User: Which surface of the ribosome assembly RNA-binding protein YhbY, from Gammaproteobacteria, does this antibody Fv cover?

Target: MSLQARERRNLRRVGHHLDPVVTIGDGGVSDGVIAETNRALKDHELIKVRLPAVEREDRRALADALCAACRAELVQSIGRIVLIYRAAAEPDPNKSNVLRHQLAR

Starting design: VH: EVQLVESGPGLVQPSQSLSITCTVSGFSLEDFSVHWVRQSPGKGLEWLGVIWTDGYTDYNAAFISRLSITKDNSKSQVFFKMNSLQPNDTAVYYCDRGASGGYPESYWGQGTLVTVSA VL: DVLMTQSPLSLPVSLGDQASISCRSSQTLTLGPEFQFLEWYLQKPGQSPKLLIYKISNRLYGVPDRFSGSGSGTDFTLKISRVEAEDLGVYYCFQDITESYTFGGGTKLEIK

In silico complex, binder last:
Amino acid sequence: MSLQARERRNLRRVGHHLDPVVTIGDGGVSDGVIAETNRALKDHELIKVRLPAVEREDRRALADALCAACRAELVQSIGRIVLIYRAAAEPDPNKSNVLRHQLAR
Amino acid sequence: EVQLVESGPGLVQPSQSLSITCTVSGFSLEDFSVHWVRQSPGKGLEWLGVIWTDGYTDYNAAFISRLSITKDNSKSQVFFKMNSLQPNDTAVYYCDRGASGGYPESYWGQGTLVTVSA
Amino acid sequence: DVLMTQSPLSLPVSLGDQASISCRSSQTLTLGPEFQFLEWYLQKPGQSPKLLIYKISNRLYGVPDRFSGSGSGTDFTLKISRVEAEDLGVYYCFQDITESYTFGGGTKLEIK
Repeated sequence: MSLQARERRNLRRVGHHLDPVVTIGDGGVSDGVIAETNRALKDHELIKVRLPAVEREDRRALADALCAACRAELVQSIGRIVLIYRAAAEPDPNKSNVLRHQLAR
Repeated sequence: EVQLVESGPGLVQPSQSLSITCTVSGFSLEDFSVHWVRQSPGKGLEWLGVIWTDGYTDYNAAFISRLSITKDNSKSQVFFKMNSLQPNDTAVYYCDRGASGGYPESYWGQGTLVTVSA
Repeated sequence: DVLMTQSPLSLPVSLGDQASISCRSSQTLTLGPEFQFLEWYLQKPGQSPKLLIYKISNRLYGVPDRFSGSGSGTDFTLKISRVEAEDLGVYYCFQDITESYTFGGGTKLEIK
């Protein structure tokens, strides 16, 4: 499932200022990281994840693995940080980074 | 050390195109976006556009009809092209790696003066 | 576009004075703690702009604590508690909410 270009552009702008809320450590994409990421996506829909200090090729593999495990879209990479998205079925306007940003407009 | 360096023509005739190259070092264009900003006495600082890590661009609406930003990741270069220059386009043009959440540092080139003759 | 209005345009000071610079936006730049779309830059003579403060009040590493940013909604302030010679130059506020990014017109901090 892929985002349209217009949706991706909007998500990049919304996500630019977000601080990372999930960190992948030396254990990689563990069951714990997946669970934490799923909870964060359910709550916020759009999140940043910090990747470990490894080579770009390995960082990309970790990001792809996380997105596959969480059924999330990779929106953007910024250094060792990836911005990922998964729409919630019933997003909470008090928690969703997408809805809170839309209300500000 | 993060550096950005703009290289441009200096003088441009009216109605001609401007091409500026931003050469970056200390980071990869696959990892960070690059923004373009200009500064003139009459209009101050104006954001012109950005090229994101995946190659998508966003442009200031006032410039979208005549501005094109591209890049070559392997050469660590970002290319700025603006058409149909007029004297009020005279400005210092900057490329910058703007701050973002998780990377609050901001790095600007020294800028390149572009004069459009009257 | 979001209009950014700074005042004053020129702020003459003596070294050691407190300085206060105002920035007003045409629409709100704050949506709780995660969405604070206001930055402050300093441009010293002959230099490119340099970021001082992001998300209204966060000083960049290396920025002295005599600089403080505050505000919410549409009204924002940068304060310098004791102006030093290295602080002279032009200060710009900057917004990056979801529309085209815009800068304020600048405030020149100069010796009177």

Expert: It covers a helix bearing Arg9, Arg12 and His16, the following loop, the strands around Ile78, and helical patches at Arg56 and Arg100. All structures and binding outcomes here are computed, not measured. HC and LC mark the antibody's heavy and light chains, each numbered sequentially rather than by an antibody scheme.

User: What does HC Gly101Ala do in CDR-H3?

Expert: It is predicted to weaken binding greatly against the starting design, our baseline. The glycine backbone hydrogen-bonds to target His16 and Lys48. Even a methyl group may crowd that approach, though the mutant has no reliable pose to confirm this.

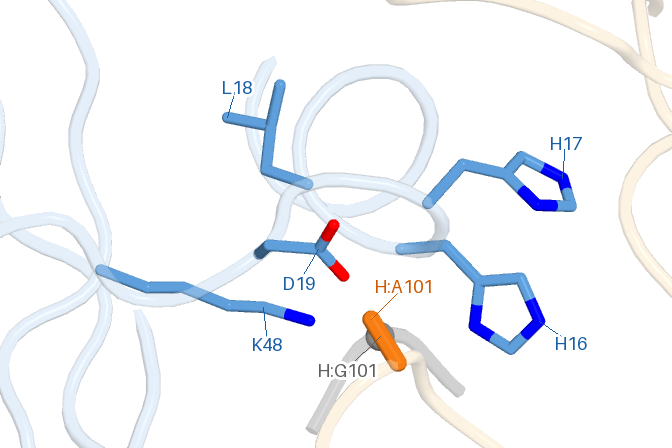
HC Gly101Ala near target His16 and Lys48, with the old side chain gray, the new one orange and target residues blue. Dashes in these pictures mark polar contacts in a single prediction; some don't hold up in repeat predictions, and the text doesn't count them.

User: What about LC Phe37Asn, Glu39Tyr and Lys55His together?

Expert: Predicted affinity decreases sharply. In the baseline, LC Phe37 rests against target His17, while LC Lys55 hydrogen-bonds to that residue's backbone and pairs with target Asp19. LC Glu39 has no steady contact. Losing the ring and the positive charge could both matter, but the new contacts are uncertain.

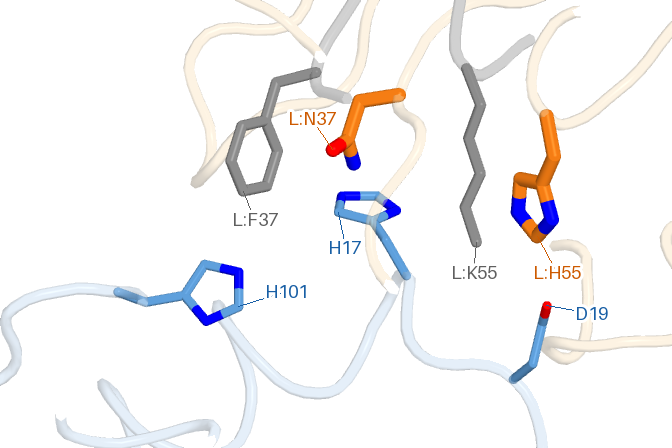
LC Lys55His and Phe37Asn with target His17, Asp19 and His101.

User: And HC Asp31Thr in CDR-H1?

Expert: This mutation is predicted to be very damaging. The aspartate forms salt bridges with target Arg56 and Arg59 and a backbone hydrogen bond with Gly79. The mutant cannot be placed confidently, but neutral threonine presumably leaves those arginines short of a partner.

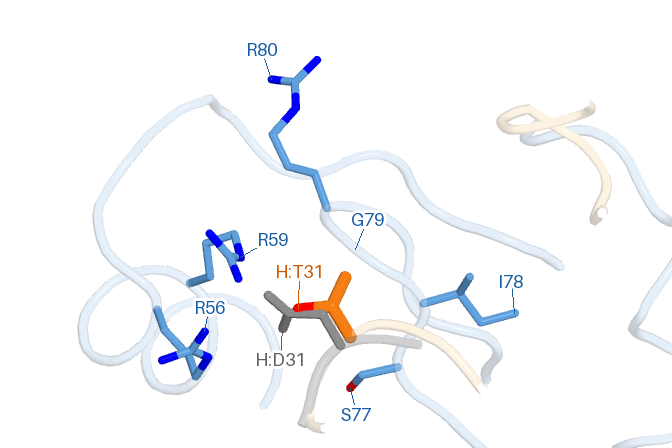
HC Asp31Thr laid onto the baseline pose, beside target Arg56, Arg59 and Gly79.

User: How do HC Ser28Arg, HC Gly101Ser and LC Phe37Tyr fare?

Expert: They come out far behind in the prediction, without a dependable pose. HC Ser28 hydrogen-bonds to target Arg56, which might repel an arginine. Serine at HC 101 may crowd the loop, as suspected for alanine, and tyrosine adds a hydroxyl to the ring beside target His17. Their effects cannot be separated.

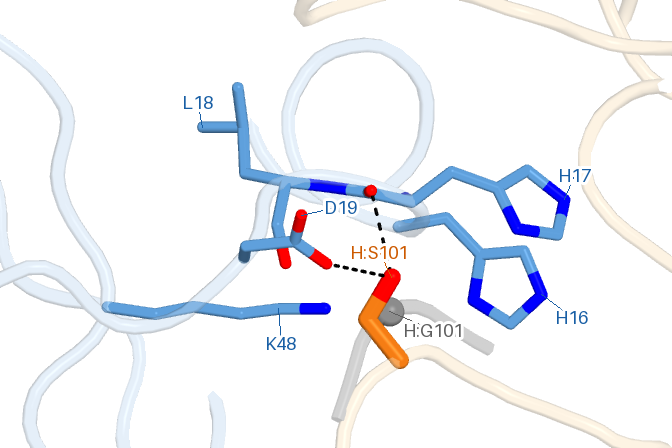
HC Gly101Ser with target His16, His17 and Lys48.

User: What happens with HC Thr53Ser, HC Ser100Gly and LC Ile97Leu?

Expert: The combination is predicted to impair binding severely. HC Thr53 hydrogen-bonds to the backbone of target Ser77, HC Ser100 touches target His16, and the LC Ile97 backbone bonds to target Arg13. With no trustworthy mutant structure, the contacts do not explain why such modest changes cost so much.

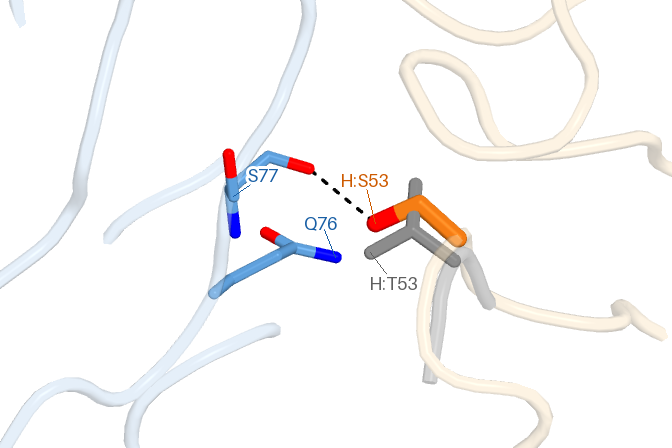
HC Thr53Ser beside target Gln76 and Ser77.

User: Suppose HC Thr53Ser and LC Ile97Leu come with HC Ser100Met instead?

Expert: Predicted affinity again falls far below the baseline. Methionine offers more bulk beside target His16, but no clear binding arrangement emerges. The shared mutations, the changes at HC 100, or both could be responsible.

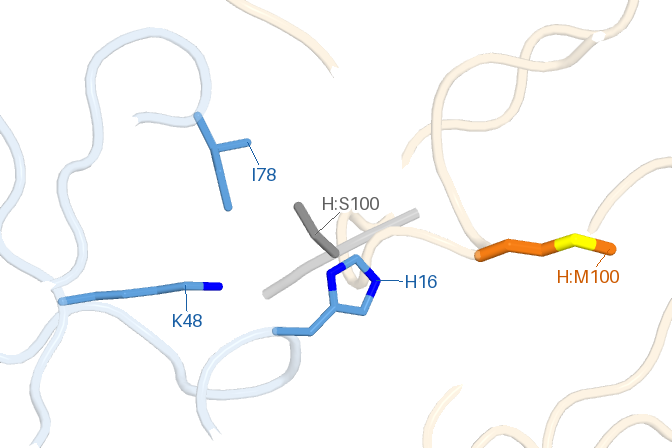
HC Ser100Met overlaid on the baseline pose, with target His16, Lys48 and Ile78.

User: What does HC Tyr56Asp do in CDR-H2?

Expert: It is predicted to strengthen binding. The tyrosine lies against target Ala5 and Arg12, whereas aspartate makes salt bridges with Arg9 and Arg12. Complementary charge seems to suit this basic helix better than aromatic packing. Elsewhere, the LC Leu31 backbone gains a hydrogen bond to target Arg100. This mutant becomes the baseline.

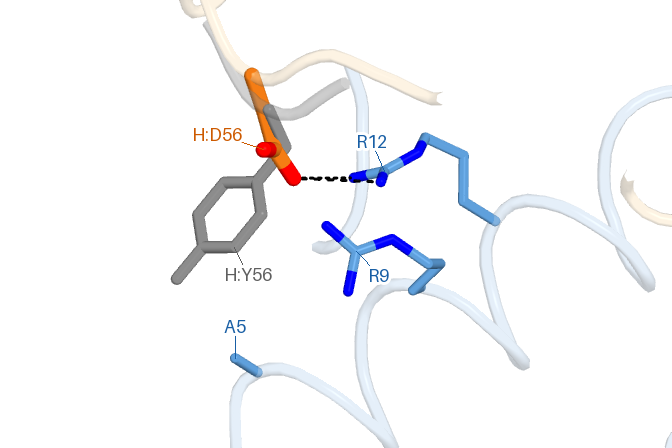
HC Tyr56Asp with target Ala5, Arg9 and Arg12.

User: How does HC Gly101His compare with that baseline?

Expert: It comes out far behind in the prediction, and its placement is unresolved. As with alanine and serine, a side chain probably disturbs the backbone geometry that reaches target His16 and Lys48.

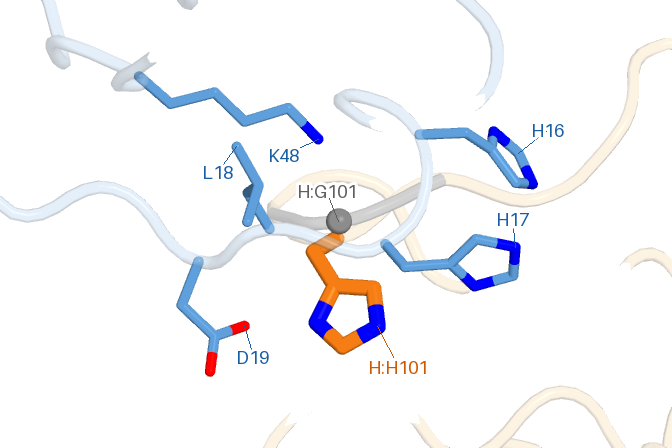
HC Gly101His near target His16, Asp19 and Lys48.

User: And HC Ser100Met alone?

Expert: It is predicted to weaken binding greatly even without its earlier companions. A long, flexible chain may fit poorly where serine meets target His16, although its own contacts cannot be assigned.

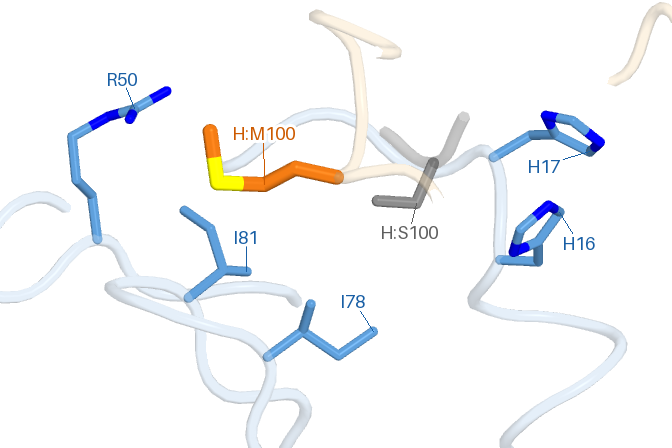
HC Ser100Met with target His16, Arg50 and Ile78.

User: What about HC Ser100Tyr?

Expert: Predicted affinity increases, and the mutation joins the baseline. Tyrosine keeps the contact with target His16, extends across Lys48, Gln76, Ile78 and Ile81, and hydrogen-bonds to Gln76. Given the methionine result, the benefit probably comes from a rigid ring with a polar tip rather than from size alone.

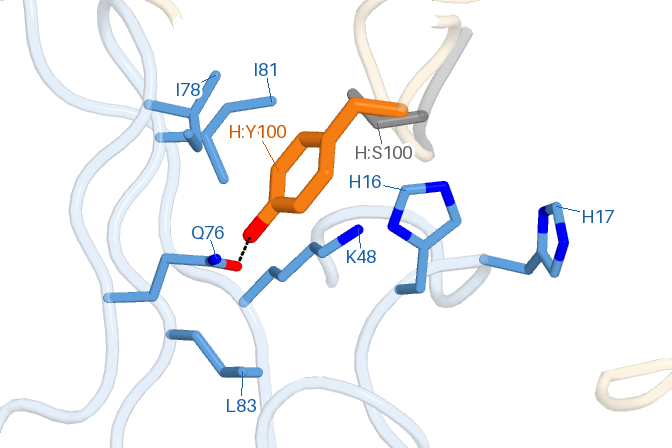
HC Ser100Tyr among target His16, Lys48, Gln76, Ile78 and Ile81.

User: What follows from HC Asp58Tyr, LC Phe35Asn and LC Ile97Gln?

Expert: Together they are predicted to impair binding. HC 58 still touches target Arg9 but loses its salt bridges to Arg9 and Arg12. LC Phe35 spreads over target Val14, Leu18, Asn97, Arg100 and His101, whereas asparagine reaches only His101, adding a hydrogen bond. LC Gln97 replaces glancing contacts with a backbone hydrogen bond to target Arg13. Meanwhile, LC Glu34 loses its salt bridge to target Arg100 and sits near the like-charged Asp19. The new hydrogen bonds apparently cannot offset these losses.

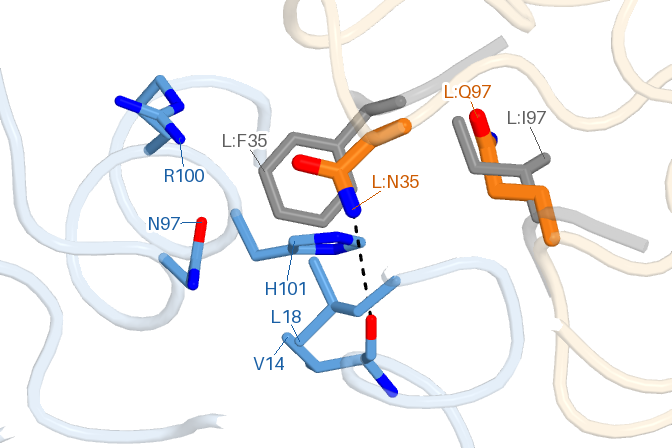
LC Phe35Asn and Ile97Gln with target Val14, Leu18, Arg100 and His101.

User: How about HC Asp31Gln, HC Trp52Tyr and LC Leu31Gln?

Expert: This set is predicted to be highly damaging, leaving no credible pose. It removes the charge facing target Arg56 and Arg59, shrinks the ring against Arg12, and puts a polar group where leucine meets target His101 and Ala104. Any of these could contribute.

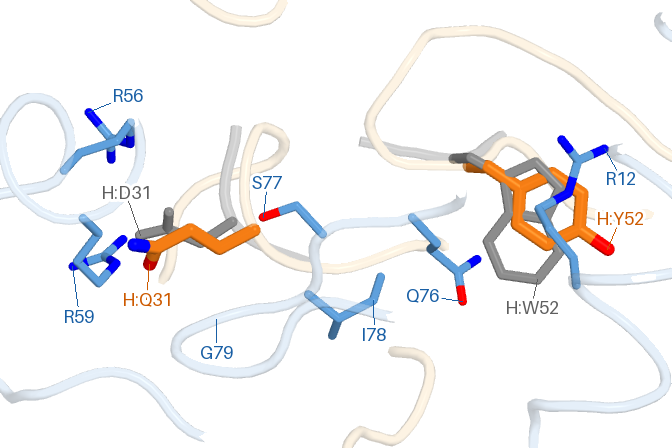
HC Asp31Gln and Trp52Tyr laid onto the baseline pose, near target Arg12, Arg56 and Arg59.

User: And HC Asp31Ala, HC Asp58Gly and LC Phe37Gln?

Expert: Predicted affinity decreases steeply. Both aspartates pair with target arginines in the baseline, and LC Phe37 lies against target His17 and His101. The mutant's geometry is uncertain, but removing those charges and that ring is a plausible cause.

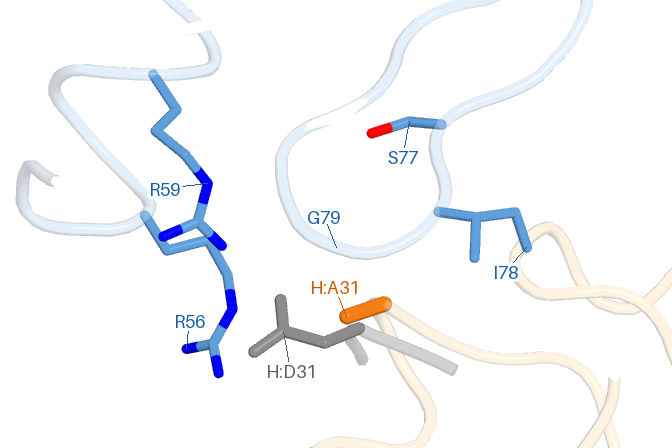
HC Asp31Ala superimposed on the baseline pose, with target Arg56, Arg59 and Gly79.

User: What does HC Ser28Asp do?

Expert: It is predicted to be tolerated, with binding about unchanged, so the baseline keeps serine. A hydrogen bond to target Arg56 becomes a salt bridge, and LC Glu99 gains contact with target Arg13. HC Glu30 and Asp31 already pair with Arg56, so another acid may add little.

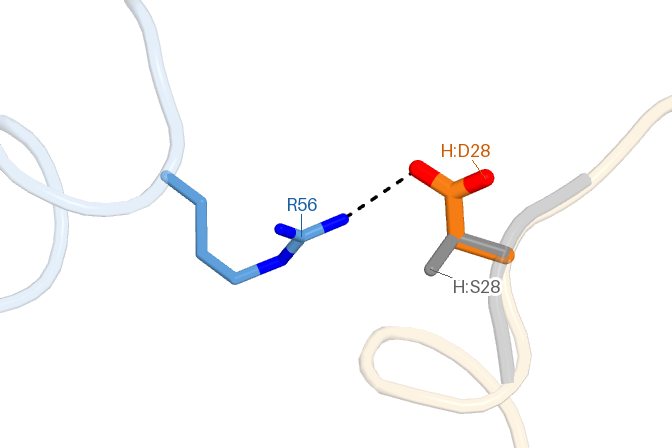
HC Ser28Asp beside target Arg56.

User: What about LC Leu31Thr, Gly32Asp and Tyr101Arg?

Expert: The combination is predicted to improve binding and becomes the baseline. Where glycine has no steady contact, LC Asp32 lies against target Arg100 and forms a salt bridge. LC Thr31 gives up leucine's packing with target His101 and Ala104 and merely grazes Leu103. Neither residue at LC 101 contacts the target consistently. HC Tyr100 also loses contact with target Ile81, and LC Phe35 with target Val14. The salt bridge could explain the gain, but no mutant isolates it.

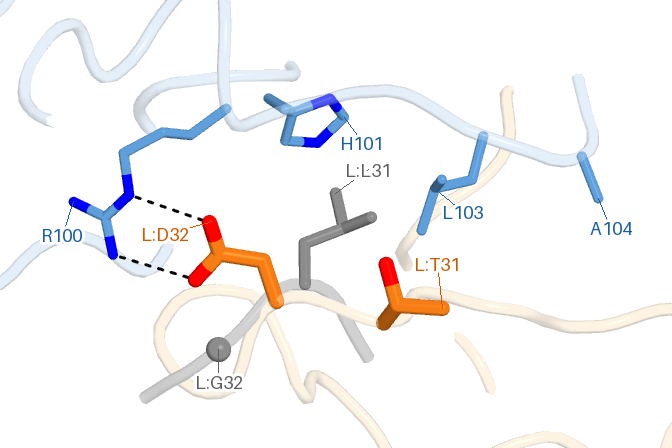
LC Leu31Thr and Gly32Asp with target Arg100, His101, Leu103 and Ala104.

User: Which design is best overall?

Expert: The one carrying HC Tyr56Asp and Ser100Tyr with LC Leu31Thr, Gly32Asp and Tyr101Arg. It comes out far ahead of the start in the prediction, with a confidently modelled interface.

Final design: VH: EVQLVESGPGLVQPSQSLSITCTVSGFSLEDFSVHWVRQSPGKGLEWLGVIWTDGDTDYNAAFISRLSITKDNSKSQVFFKMNSLQPNDTAVYYCDRGAYGGYPESYWGQGTLVTVSA VL: DVLMTQSPLSLPVSLGDQASISCRSSQTLTTDPEFQFLEWYLQKPGQSPKLLIYKISNRLYGVPDRFSGSGSGTDFTLKISRVEAEDLGVYYCFQDITESRTFGGGTKLEIK

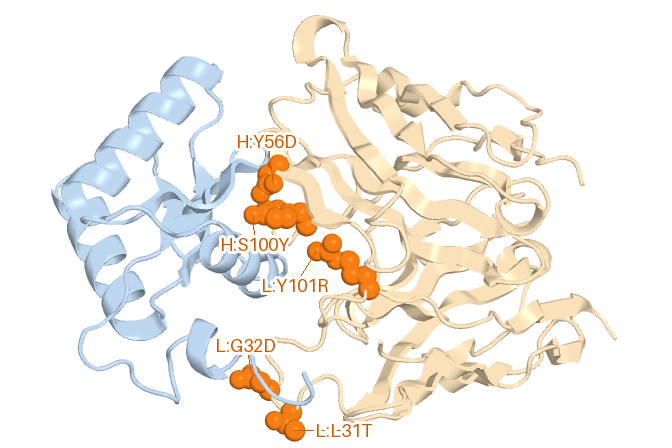
The final complex, with the target pale blue, the antibody pale orange and side chains that differ from the start as orange spheres.

User: What does this target want from a binder?

Expert: The predictions favor acids facing its arginines: HC Glu30 and Asp31 at the target's Arg56/Arg59 patch, HC Asp56 and Asp58 at target Arg9 and Arg12, and LC Asp32 and Glu34 at target Arg100. LC Lys55 supplies the opposite charge for target Asp19.

Aromatic rings cover the surface between them. HC Tyr100 spans target His16 and Gln76, HC Phe32 and Tyr103 meet target Ile78, and LC Phe35 and Phe37 meet target Leu18 and His17, respectively.

The predictions argue against replacing HC Gly101, neutralizing HC Asp31 or putting methionine at HC 100. They also favor keeping HC Asp58 and both of those LC phenylalanines, although that evidence comes only from combined mutations.